The binder covers a surface of PqqD from Streptomyces that is built from three pieces: the extended N-terminal strand, a short loop running into the start of one helix, and one long face of a helix near the C-terminus. PqqD is the small chaperone that holds the precursor peptide during synthesis of the cofactor pyrroloquinoline quinone. Every structure and every outcome described here was computed; none was measured.

Target, PqqD: MTATVWRPALPPGGLLRTDAARGQEVLLLPERVVVLHGSARRVLELCDGQHTVDDITTQLTQQHPGSARAEDIAHFLTRLHAQGCLQ

Starting binder, a nanobody: QVQLVESGGGLVQAGGSLRLSCAASGNIANIIGTGWYRQTPGSQRELVATILLDGGRFAGNTNYVDSVKGRFTISGDNAKNTVYLQMSSLKPEDTAVYYCNLLLYDPSDKRPYEYWGQGTQVTVSS

Folding the sequences together gives this model.
Amino acid sequence: MTATVWRPALPPGGLLRTDAARGQEVLLLPERVVVLHGSARRVLELCDGQHTVDDITTQLTQQHPGSARAEDIAHFLTRLHAQGCLQ
Amino acid sequence: QVQLVESGGGLVQAGGSLRLSCAASGNIANIIGTGWYRQTPGSQRELVATILLDGGRFAGNTNYVDSVKGRFTISGDNAKNTVYLQMSSLKPEDTAVYYCNLLLYDPSDKRPYEYWGQGTQVTVSS
């Protein structure tokens, strides 16, 4: 029995892409497209299975002070997990 | 402390059905999400199905990987703290070890934690 601090990862086949025709950042999944807003792409670029939510939060707030709150980042990631868009 | 125990796996012929169970025990009041994953040797675990929780209750919002849609159903029983995966129309490519996963918010340190069961083998013969 093991508990580990969650290290979010894009699911297999998940890709971050720019849809230049529509001016959007997207997460491509095998059967759907999720439109990304604000700093969402920057957050998901760190979801490689090797960063905790704390690691992601620290890196983003240090690189972009005041751009995102820790609780907002955690909420975003846990919602994506619940929707099957993140592991 | 939280524990997850999977059961219900086994050997079944193609076209058959199985129901997997994942019984959770311990303090599970702050569950964020739960799901079923599967893994074959040499591969990463892949998502099979998730069910959304609202206030620690299985709320019925579900998501599935495309390869199992229409064949598998995830559900929960709040009274038993158990999540199920009903598998029907099984195919040889569904053969894997199936794991349940629980994402739980720990209010004392405000971090989400993953819990994994030990896995249950599903083998689908042609």

Numbering is sequential along each chain. On the target, the strand is Met1 to Trp6, the loop and helix start are Thr52 to Asp54, and the long helix face runs from Ala70 to Gln83, ending beside Gly84. This surface is mixed. Val5, Trp6, Val53 and the alanines are greasy, Asp54 and Glu71 are acidic, and Thr78 and His81 can hydrogen bond. For the starting binder, the model could not settle on a trustworthy placement, so its contacts are unknown.

## Mutant 1: Ile32→Thr and Asn101→Asp

These changes, in CDR1 and CDR3 of the starting design, left predicted binding unchanged, and the start remained the best design so far. In the mutant's model, Thr32 touched target Thr78 and Asp101 hydrogen bonded to target His81. An acid beside a histidine is reasonable chemistry, but two polar contacts were apparently not enough to matter.

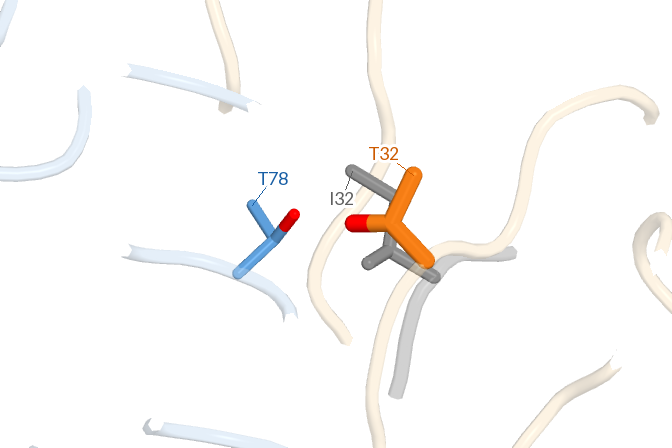
Ile32→Thr in close-up near target Thr78, with the old side chain in gray, the new one in orange and the target in blue. Here and below, any dashes link polar atoms that lie close in one sampled model; the discussion ignores those that don't recur across predictions.

## Mutant 2: Ile32→Thr and Arg111→Leu

The same CDR1 change, now paired with one late in CDR3, was predicted to be tolerated, with no real gain or loss. The starting design was kept. Neither the old nor the new side chains had a reliable placement, so the contacts cannot say why.

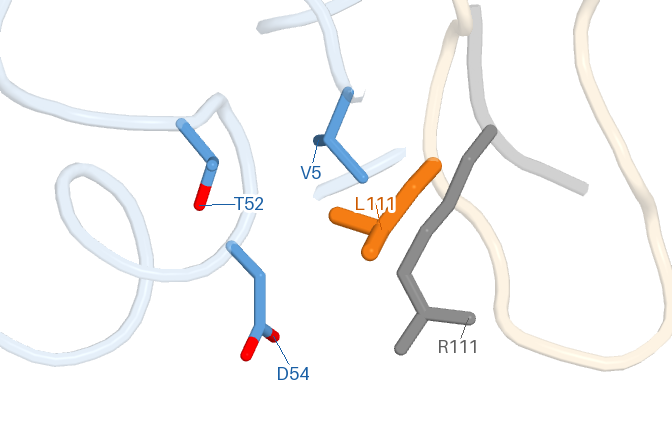
Arg111→Leu in close-up, with target Val5, Thr52 and Asp54.

## Mutant 3: Leu103→Arg

This single CDR3 change was expected to make a weaker binder, and the start stayed in place. It swapped a greasy side chain for a long, charged one. With no dependable pose before or after, the loss could not be traced to a particular contact.

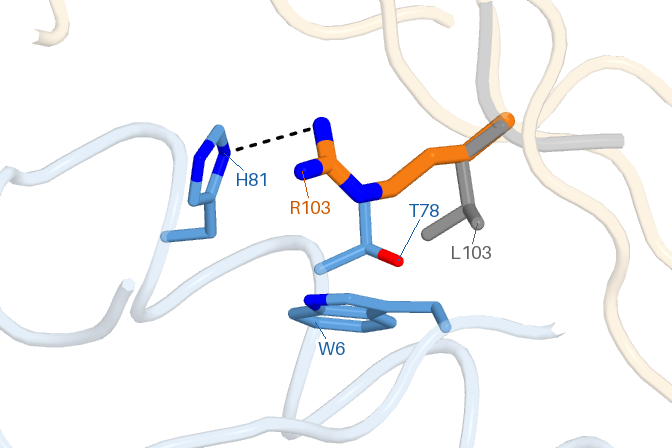
Leu103→Arg, with the old binder laid onto the new pose, near target Trp6, Thr78 and His81.

## Mutant 4: Leu52→Phe and Pro112→Val

With one change in CDR2 and one in CDR3, this mutant was expected to be a far stronger binder than the start, and it became the best design so far. The model now gave a clear pose. Phe52 lay against target Arg79 and Ala82. Val112 touched Trp6 and Val53, and its backbone paired with the backbone of Trp6. Proline has no backbone N–H to offer, which may be part of the reason, but the two changes were never separated.

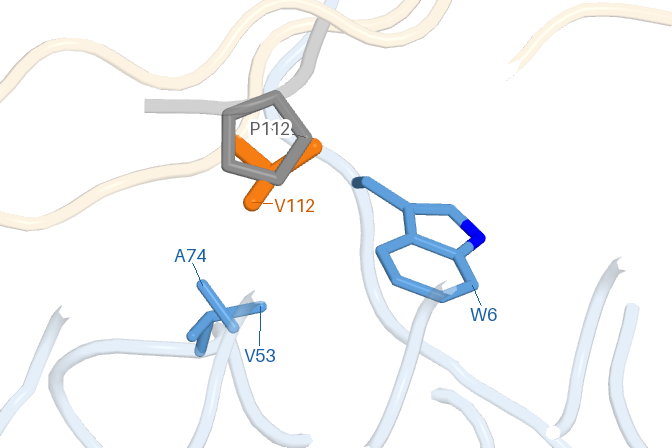
Pro112→Val in close-up, with target Trp6, Val53 and Ala74.

## Mutant 5: Asp109→Lys

Made on the new best, this CDR3 charge reversal left predicted affinity unchanged, and the best design so far stood. Asp109 had only grazed target Asp54, and Lys109 held no lasting contact. Elsewhere, the backbone of Ile32 gained a hydrogen bond to Thr78, Tyr105 gained one to the backbone of Glu71, and Glu114 gained one to Thr4. Position 109 probably sits too far out for its charge to count.

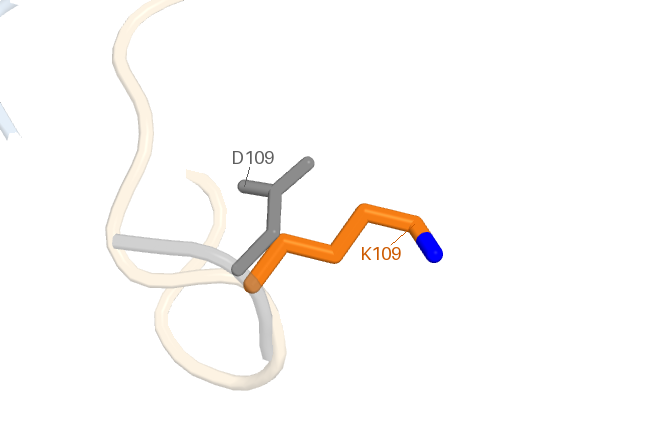
Asp109→Lys in close-up, where no target residue lies close enough to be drawn.

## Mutant 6: Val112→Leu

Adding one carbon to this CDR3 side chain was predicted to be severely damaging, so valine was kept. Val112 had met Trp6 and Val53 and paired with the backbone of Trp6. With leucine, the model lost its confident pose altogether. The likely reason is size: the space between strand and helix may have little to spare.

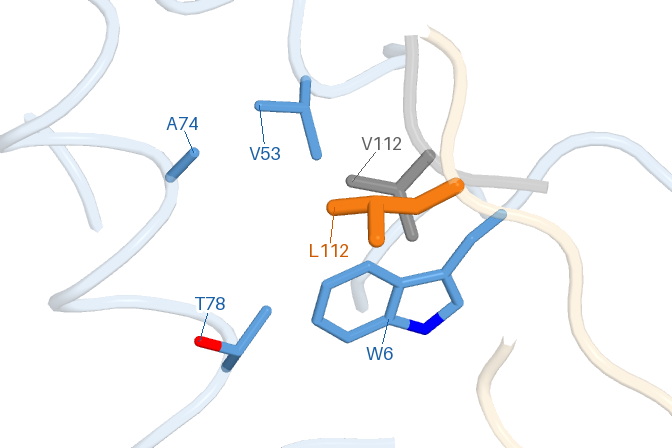
Val112→Leu in close-up, with target Trp6, Val53, Ala74 and Thr78.

## Mutant 7: Tyr113→Lys

Predicted binding was greatly reduced by this change in CDR3, and the best design so far was unchanged. Tyr113 had rested against target Val5. Lysine trades an aromatic ring for a flexible charged chain, a poorer match for a greasy valine, and no reliable pose remained.

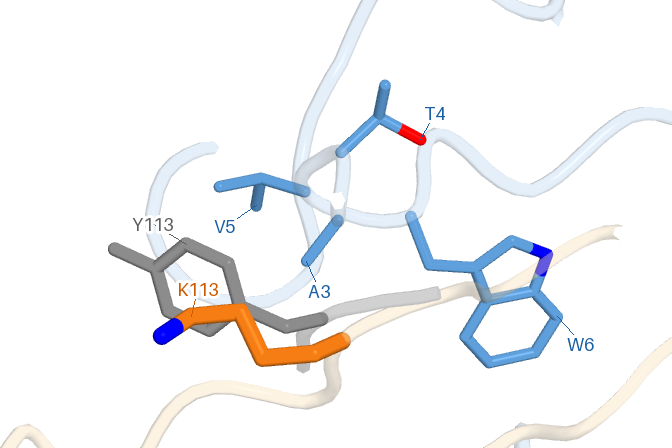
Tyr113→Lys in close-up, with target Ala3, Thr4, Val5 and Trp6.

## Mutant 8: Leu103→Ile and Tyr113→Phe

Together, these two conservative CDR3 changes were expected to give a much weaker binder, and neither was carried forward. Leu103 had touched Trp6 and His81, and Tyr113 had touched Val5; the mutant had no trusted pose. The second change removes only a hydroxyl and the first only reshapes a greasy side chain. The pair does not show which one did the harm.

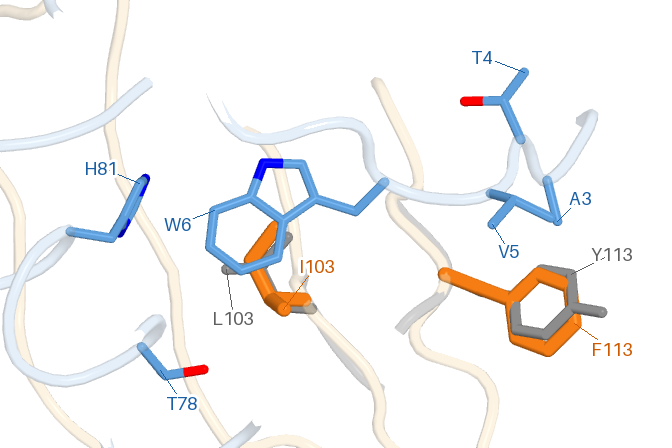
Leu103→Ile and Tyr113→Phe in close-up, with target Ala3, Thr4, Val5, Trp6, Thr78 and His81.

## Mutant 9: Tyr105→Arg

This CDR3 change was predicted to be strongly damaging, and tyrosine stayed. Tyr105 had lain against Glu71 and Ala74 on the long helix. Arginine might have been expected to suit the acidic Glu71, yet the pose was lost. The ring's broad contact probably mattered more than a matching charge.

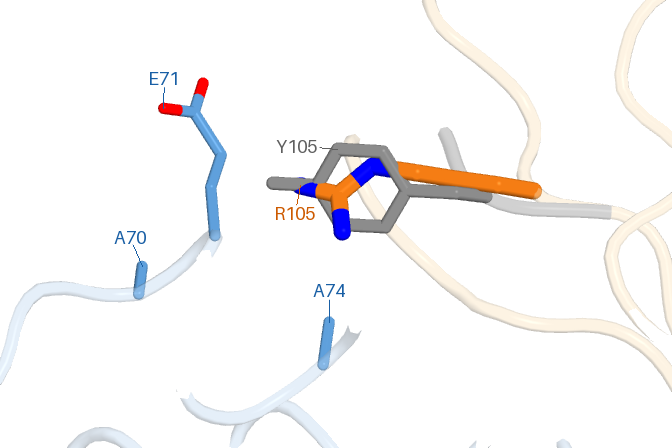
Tyr105→Arg in close-up, with target Ala70, Glu71 and Ala74.

## Mutant 10: Leu103→Val

Shortening this CDR3 side chain made predicted affinity decrease sharply, and leucine was retained. Val103 touched Thr78 instead of Trp6 and His81. Tyr105 gained contact with Ala70 and a hydrogen bond to the backbone of Glu71, while Lys110 replaced Arg111 against Asp54. The hydrogen bond from Tyr37 to His81 also went, as did a contact between Asp66 and target Glu31. The smaller side chain probably reaches too little of the strand.

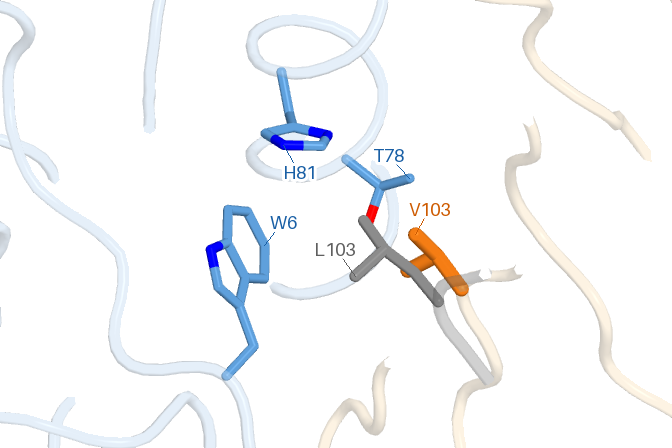
Leu103→Val in close-up, with target Trp6, Thr78 and His81.

## Mutant 11: Ile32→Leu

This CDR1 swap was expected to make a stronger binder, by a clear margin, and became the best design so far. Position 32 itself touched Ala74, His75 and Thr78 both before and after. Around it, Phe52 reached Thr78, and Tyr105 met Ala70 and hydrogen bonded to the backbone of Glu71. Asp66 left Glu31 and Glu114 left Trp6. The two side chains are equal in size and similarly greasy, so the direct contacts do not explain the gain.

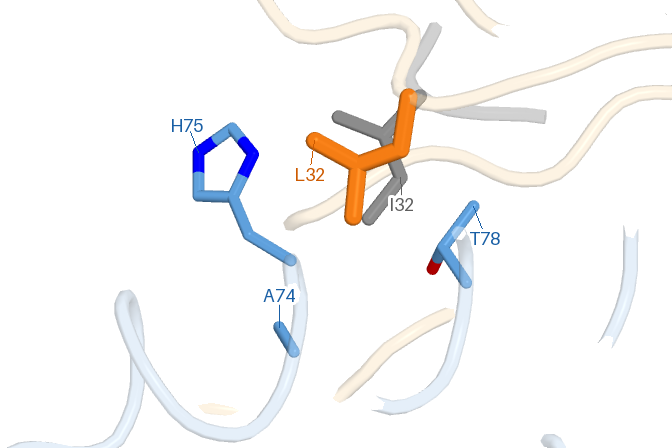
Ile32→Leu in close-up, with target Ala74, His75 and Thr78.

## Mutant 12: Val112→Phe

A large ring at this CDR3 position was predicted to be highly damaging, and the best design so far held. Phe112 kept the backbone pairing with Trp6 and the contacts with Trp6, Val53 and Ala74, and even added Thr78. New contacts also formed from Gln44 to Pro12 and Leu47 to Gly84, along with a hydrogen bond from Asn63 to the backbone of Gln83. But Leu32 lost Ala74 and His75, and Tyr37 lost its hydrogen bond to His81. The ring's bulk may have displaced its neighbors.

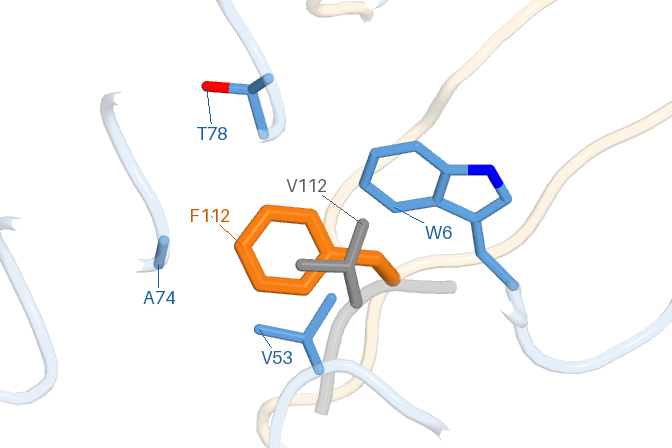
Val112→Phe in close-up, with target Trp6, Val53, Ala74 and Thr78.

## Mutant 13: Val112→Ile

Even this modest enlargement was expected to give a far weaker binder, so Val112 remained. Isoleucine kept the backbone pairing and its contact with Trp6 but lost Val53 and Ala74. Glu114 moved against Trp6, while Tyr105 lost both Ala70 and its hydrogen bond to the backbone of Glu71. Again, size is the simplest explanation.

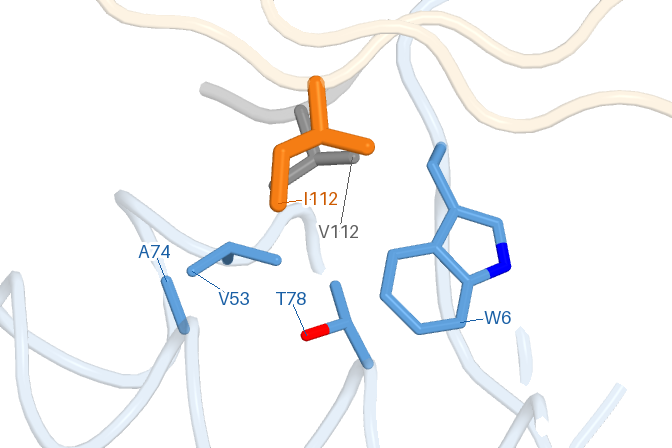
Val112→Ile in close-up, with target Trp6, Val53, Ala74 and Thr78.

## Mutant 14: Leu32→Val and Tyr113→Lys

This CDR1 and CDR3 pair reduced predicted binding, and the best design so far was kept. Val32, being shorter, held only Thr78 and gave up Ala74 and His75. Lys113 still touched Val5. Tyr105 lost its hydrogen bond to the backbone of Glu71, and Val112 lost Ala74. The shares of the two changes cannot be separated here.

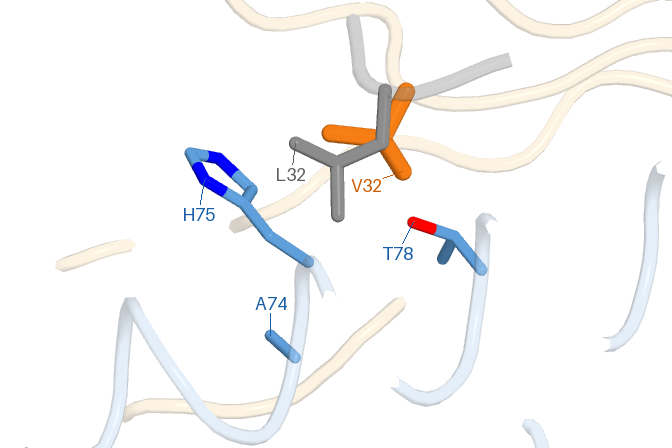
Leu32→Val in close-up, with target Ala74, His75 and Thr78.

## Mutant 15: Tyr105→Arg and Asp109→Thr

With both CDR3 changes in place, predicted affinity fell by a large amount; nothing was carried forward. Arg105 only brushed Glu71 and Ala74, where Tyr105 had also held Ala70 and the backbone of Glu71. Thr109 made no steady contact. Leu32 lost Ala74 and His75, and Lys110 lost its backbone pairing with Asp54, though Glu114 gained Trp6. Tyr105→Arg had been damaging alone, so loss of the ring is a likely contributor.

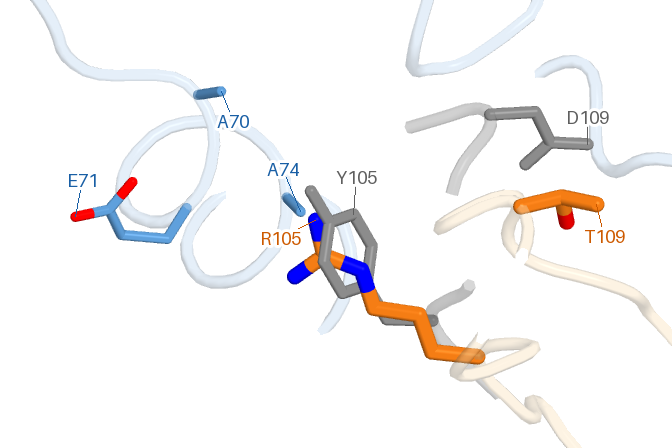
Tyr105→Arg and Asp109→Thr in close-up, with target Ala70, Glu71 and Ala74.

## Mutant 16: Leu32→Thr and Arg111→Gly

These changes in CDR1 and CDR3 were together predicted to be very damaging, and the best design so far stayed. Thr32 kept only Thr78. Gly111 lost the contact with Val5 and the salt bridge to Asp54. Phe52 let go of Thr78, and Tyr105 of Ala70 and the Glu71 backbone. New contacts from Asn63 to the Gln83 backbone and from Asp66 to Glu31 did not compensate. Both replacements are smaller and reach less, but their effects were not isolated.

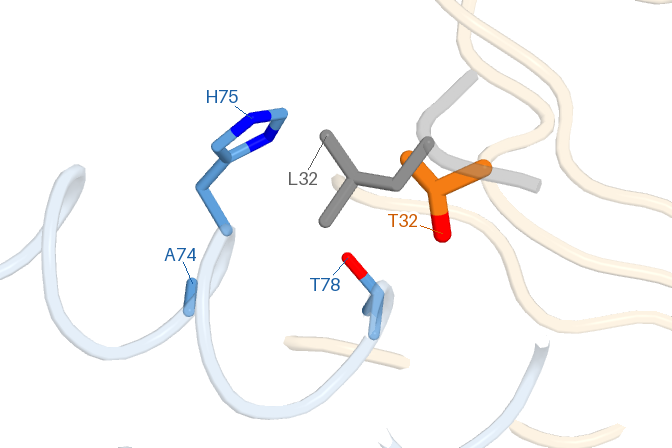
Leu32→Thr in close-up, with target Ala74, His75 and Thr78.

## Mutant 17: Tyr105→Pro and Glu114→Tyr

This CDR3 pair was expected to bind far more weakly, so neither change was kept. Pro105 lost every steady contact with the helix. Tyr114 kept the backbone pairing with Thr4 and added contacts and hydrogen bonds to Trp6 and His81. Leu32 lost Ala74 and His75, and Thr50 lost Ala82. The new tyrosine's contacts evidently did not offset the losses, though its own effect remains unknown.

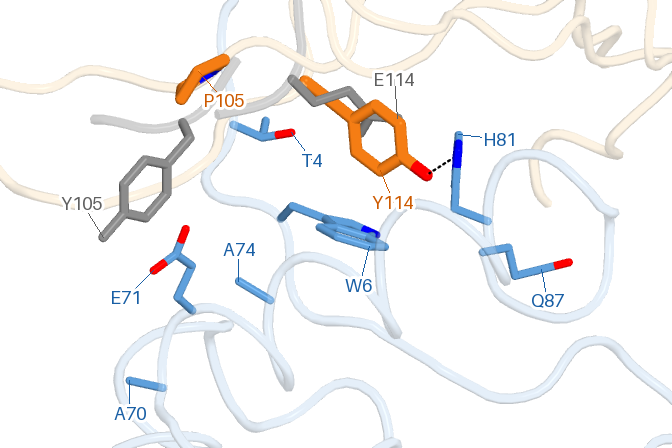
Tyr105→Pro and Glu114→Tyr in close-up, with target Thr4, Trp6, Ala70, Glu71, Ala74, His81 and Gln87.

## Mutant 18: Arg111→Asn

This CDR3 change was predicted to be advantageous, a clear improvement, and gave a new best design so far. Arg111 had formed a salt bridge with Asp54. Asn111 gave that up but still touched Val5, and it hydrogen bonded to Thr52 and to the backbone of Val53 and Asp54. Phe52 gained His75, Lys110 gained Asp54, and Asn63 exchanged its contact with Gln83 for a hydrogen bond to the Ala82 backbone. Tyr37 lost His81, and Tyr105 lost its hydrogen bond to Glu71. A compact polar side chain seems to suit this loop better than a long charged one.

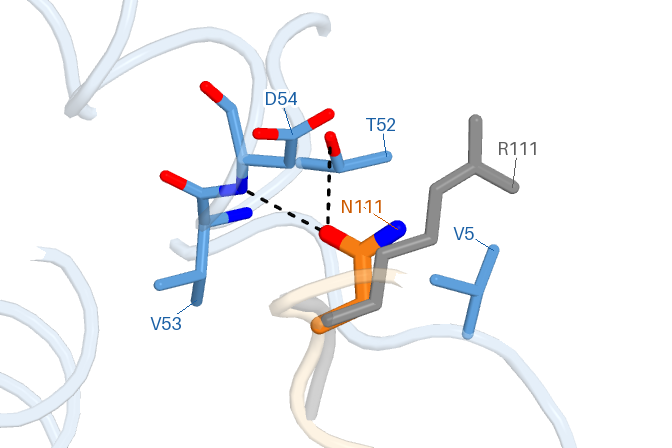
Arg111→Asn in close-up, with target Val5, Thr52, Val53 and Asp54.

## Mutant 19: Gly33→Tyr and Val112→Ile

Adding a CDR1 tyrosine alongside the CDR3 isoleucine was predicted to be severely damaging, and the best design so far was left as it was. Tyr33 did touch Thr78, His81 and Ala82, with a hydrogen bond to His81. Ile112 kept Trp6 and Val53 but lost Ala74. Leu32 lost Ala74 and His75, and Phe52 exchanged His75 for Ala82. Val112→Ile had been damaging alone, so it probably contributed; Tyr33 was not tested by itself.

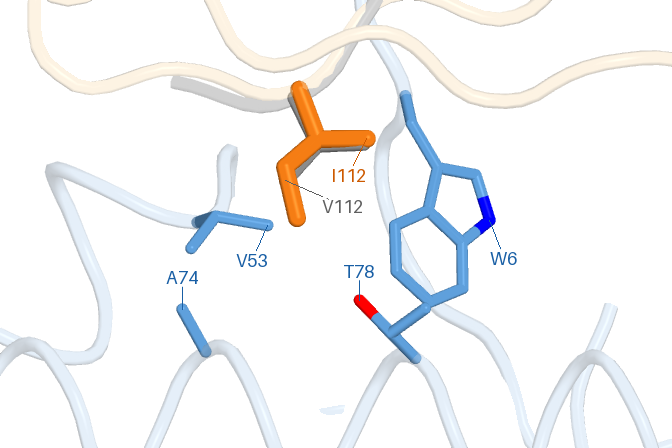
Val112→Ile in close-up, with target Trp6, Val53, Ala74 and Thr78.

## What this target wants from a binder

The best design overall was the Arg111→Asn mutant, which also carries Leu52→Phe, Pro112→Val and Ile32→Leu. It is predicted to bind far better than the start, with a confident modelled interface.

Final binder: QVQLVESGGGLVQAGGSLRLSCAASGNIANILGTGWYRQTPGSQRELVATIFLDGGRFAGNTNYVDSVKGRFTISGDNAKNTVYLQMSSLKPEDTAVYYCNLLLYDPSDKNVYEYWGQGTQVTVSS

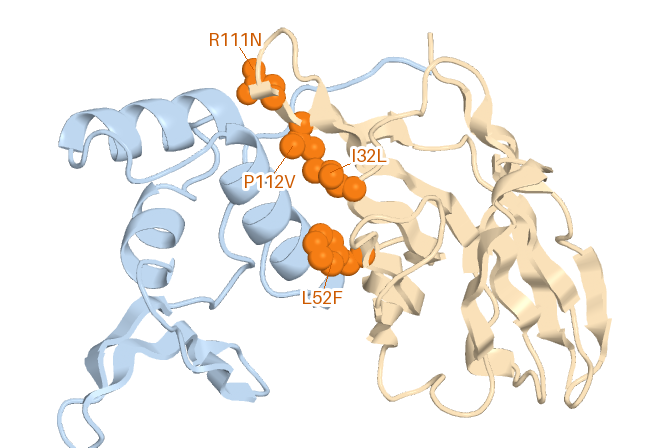
The whole final complex, with the target in pale blue, the binder in pale orange and the side chains that differ from the start as orange spheres.

The predictions favor a CDR3 that runs along the N-terminal strand while greasy and aromatic side chains cover the long helix. Position 112 matters most clearly: valine, paired through its backbone with Trp6, outperformed leucine, isoleucine and phenylalanine, so larger side chains are best avoided there. Position 105 wants tyrosine against Glu71 and Ala74; arginine failed alone, and proline failed in a pair. Position 103 favors leucine, since valine was damaging alone.

At 113, tyrosine against Val5 is favored over lysine, while phenylalanine was seen only in a pair. At 32, leucine beat isoleucine; valine and threonine touched less of the helix, but only in pairs. Phe52 covers His75, Thr78 and Arg79, though its benefit was never separated from that of Val112. At 111, asparagine is favored for its hydrogen bonds around Thr52 to Asp54. Position 109 looks open to change, as its lysine was tolerated.

The broader caution is that new contacts alone did not predict success. Several mutants gained them and still fell back, often as Leu32 or Tyr105 lost hold of the helix.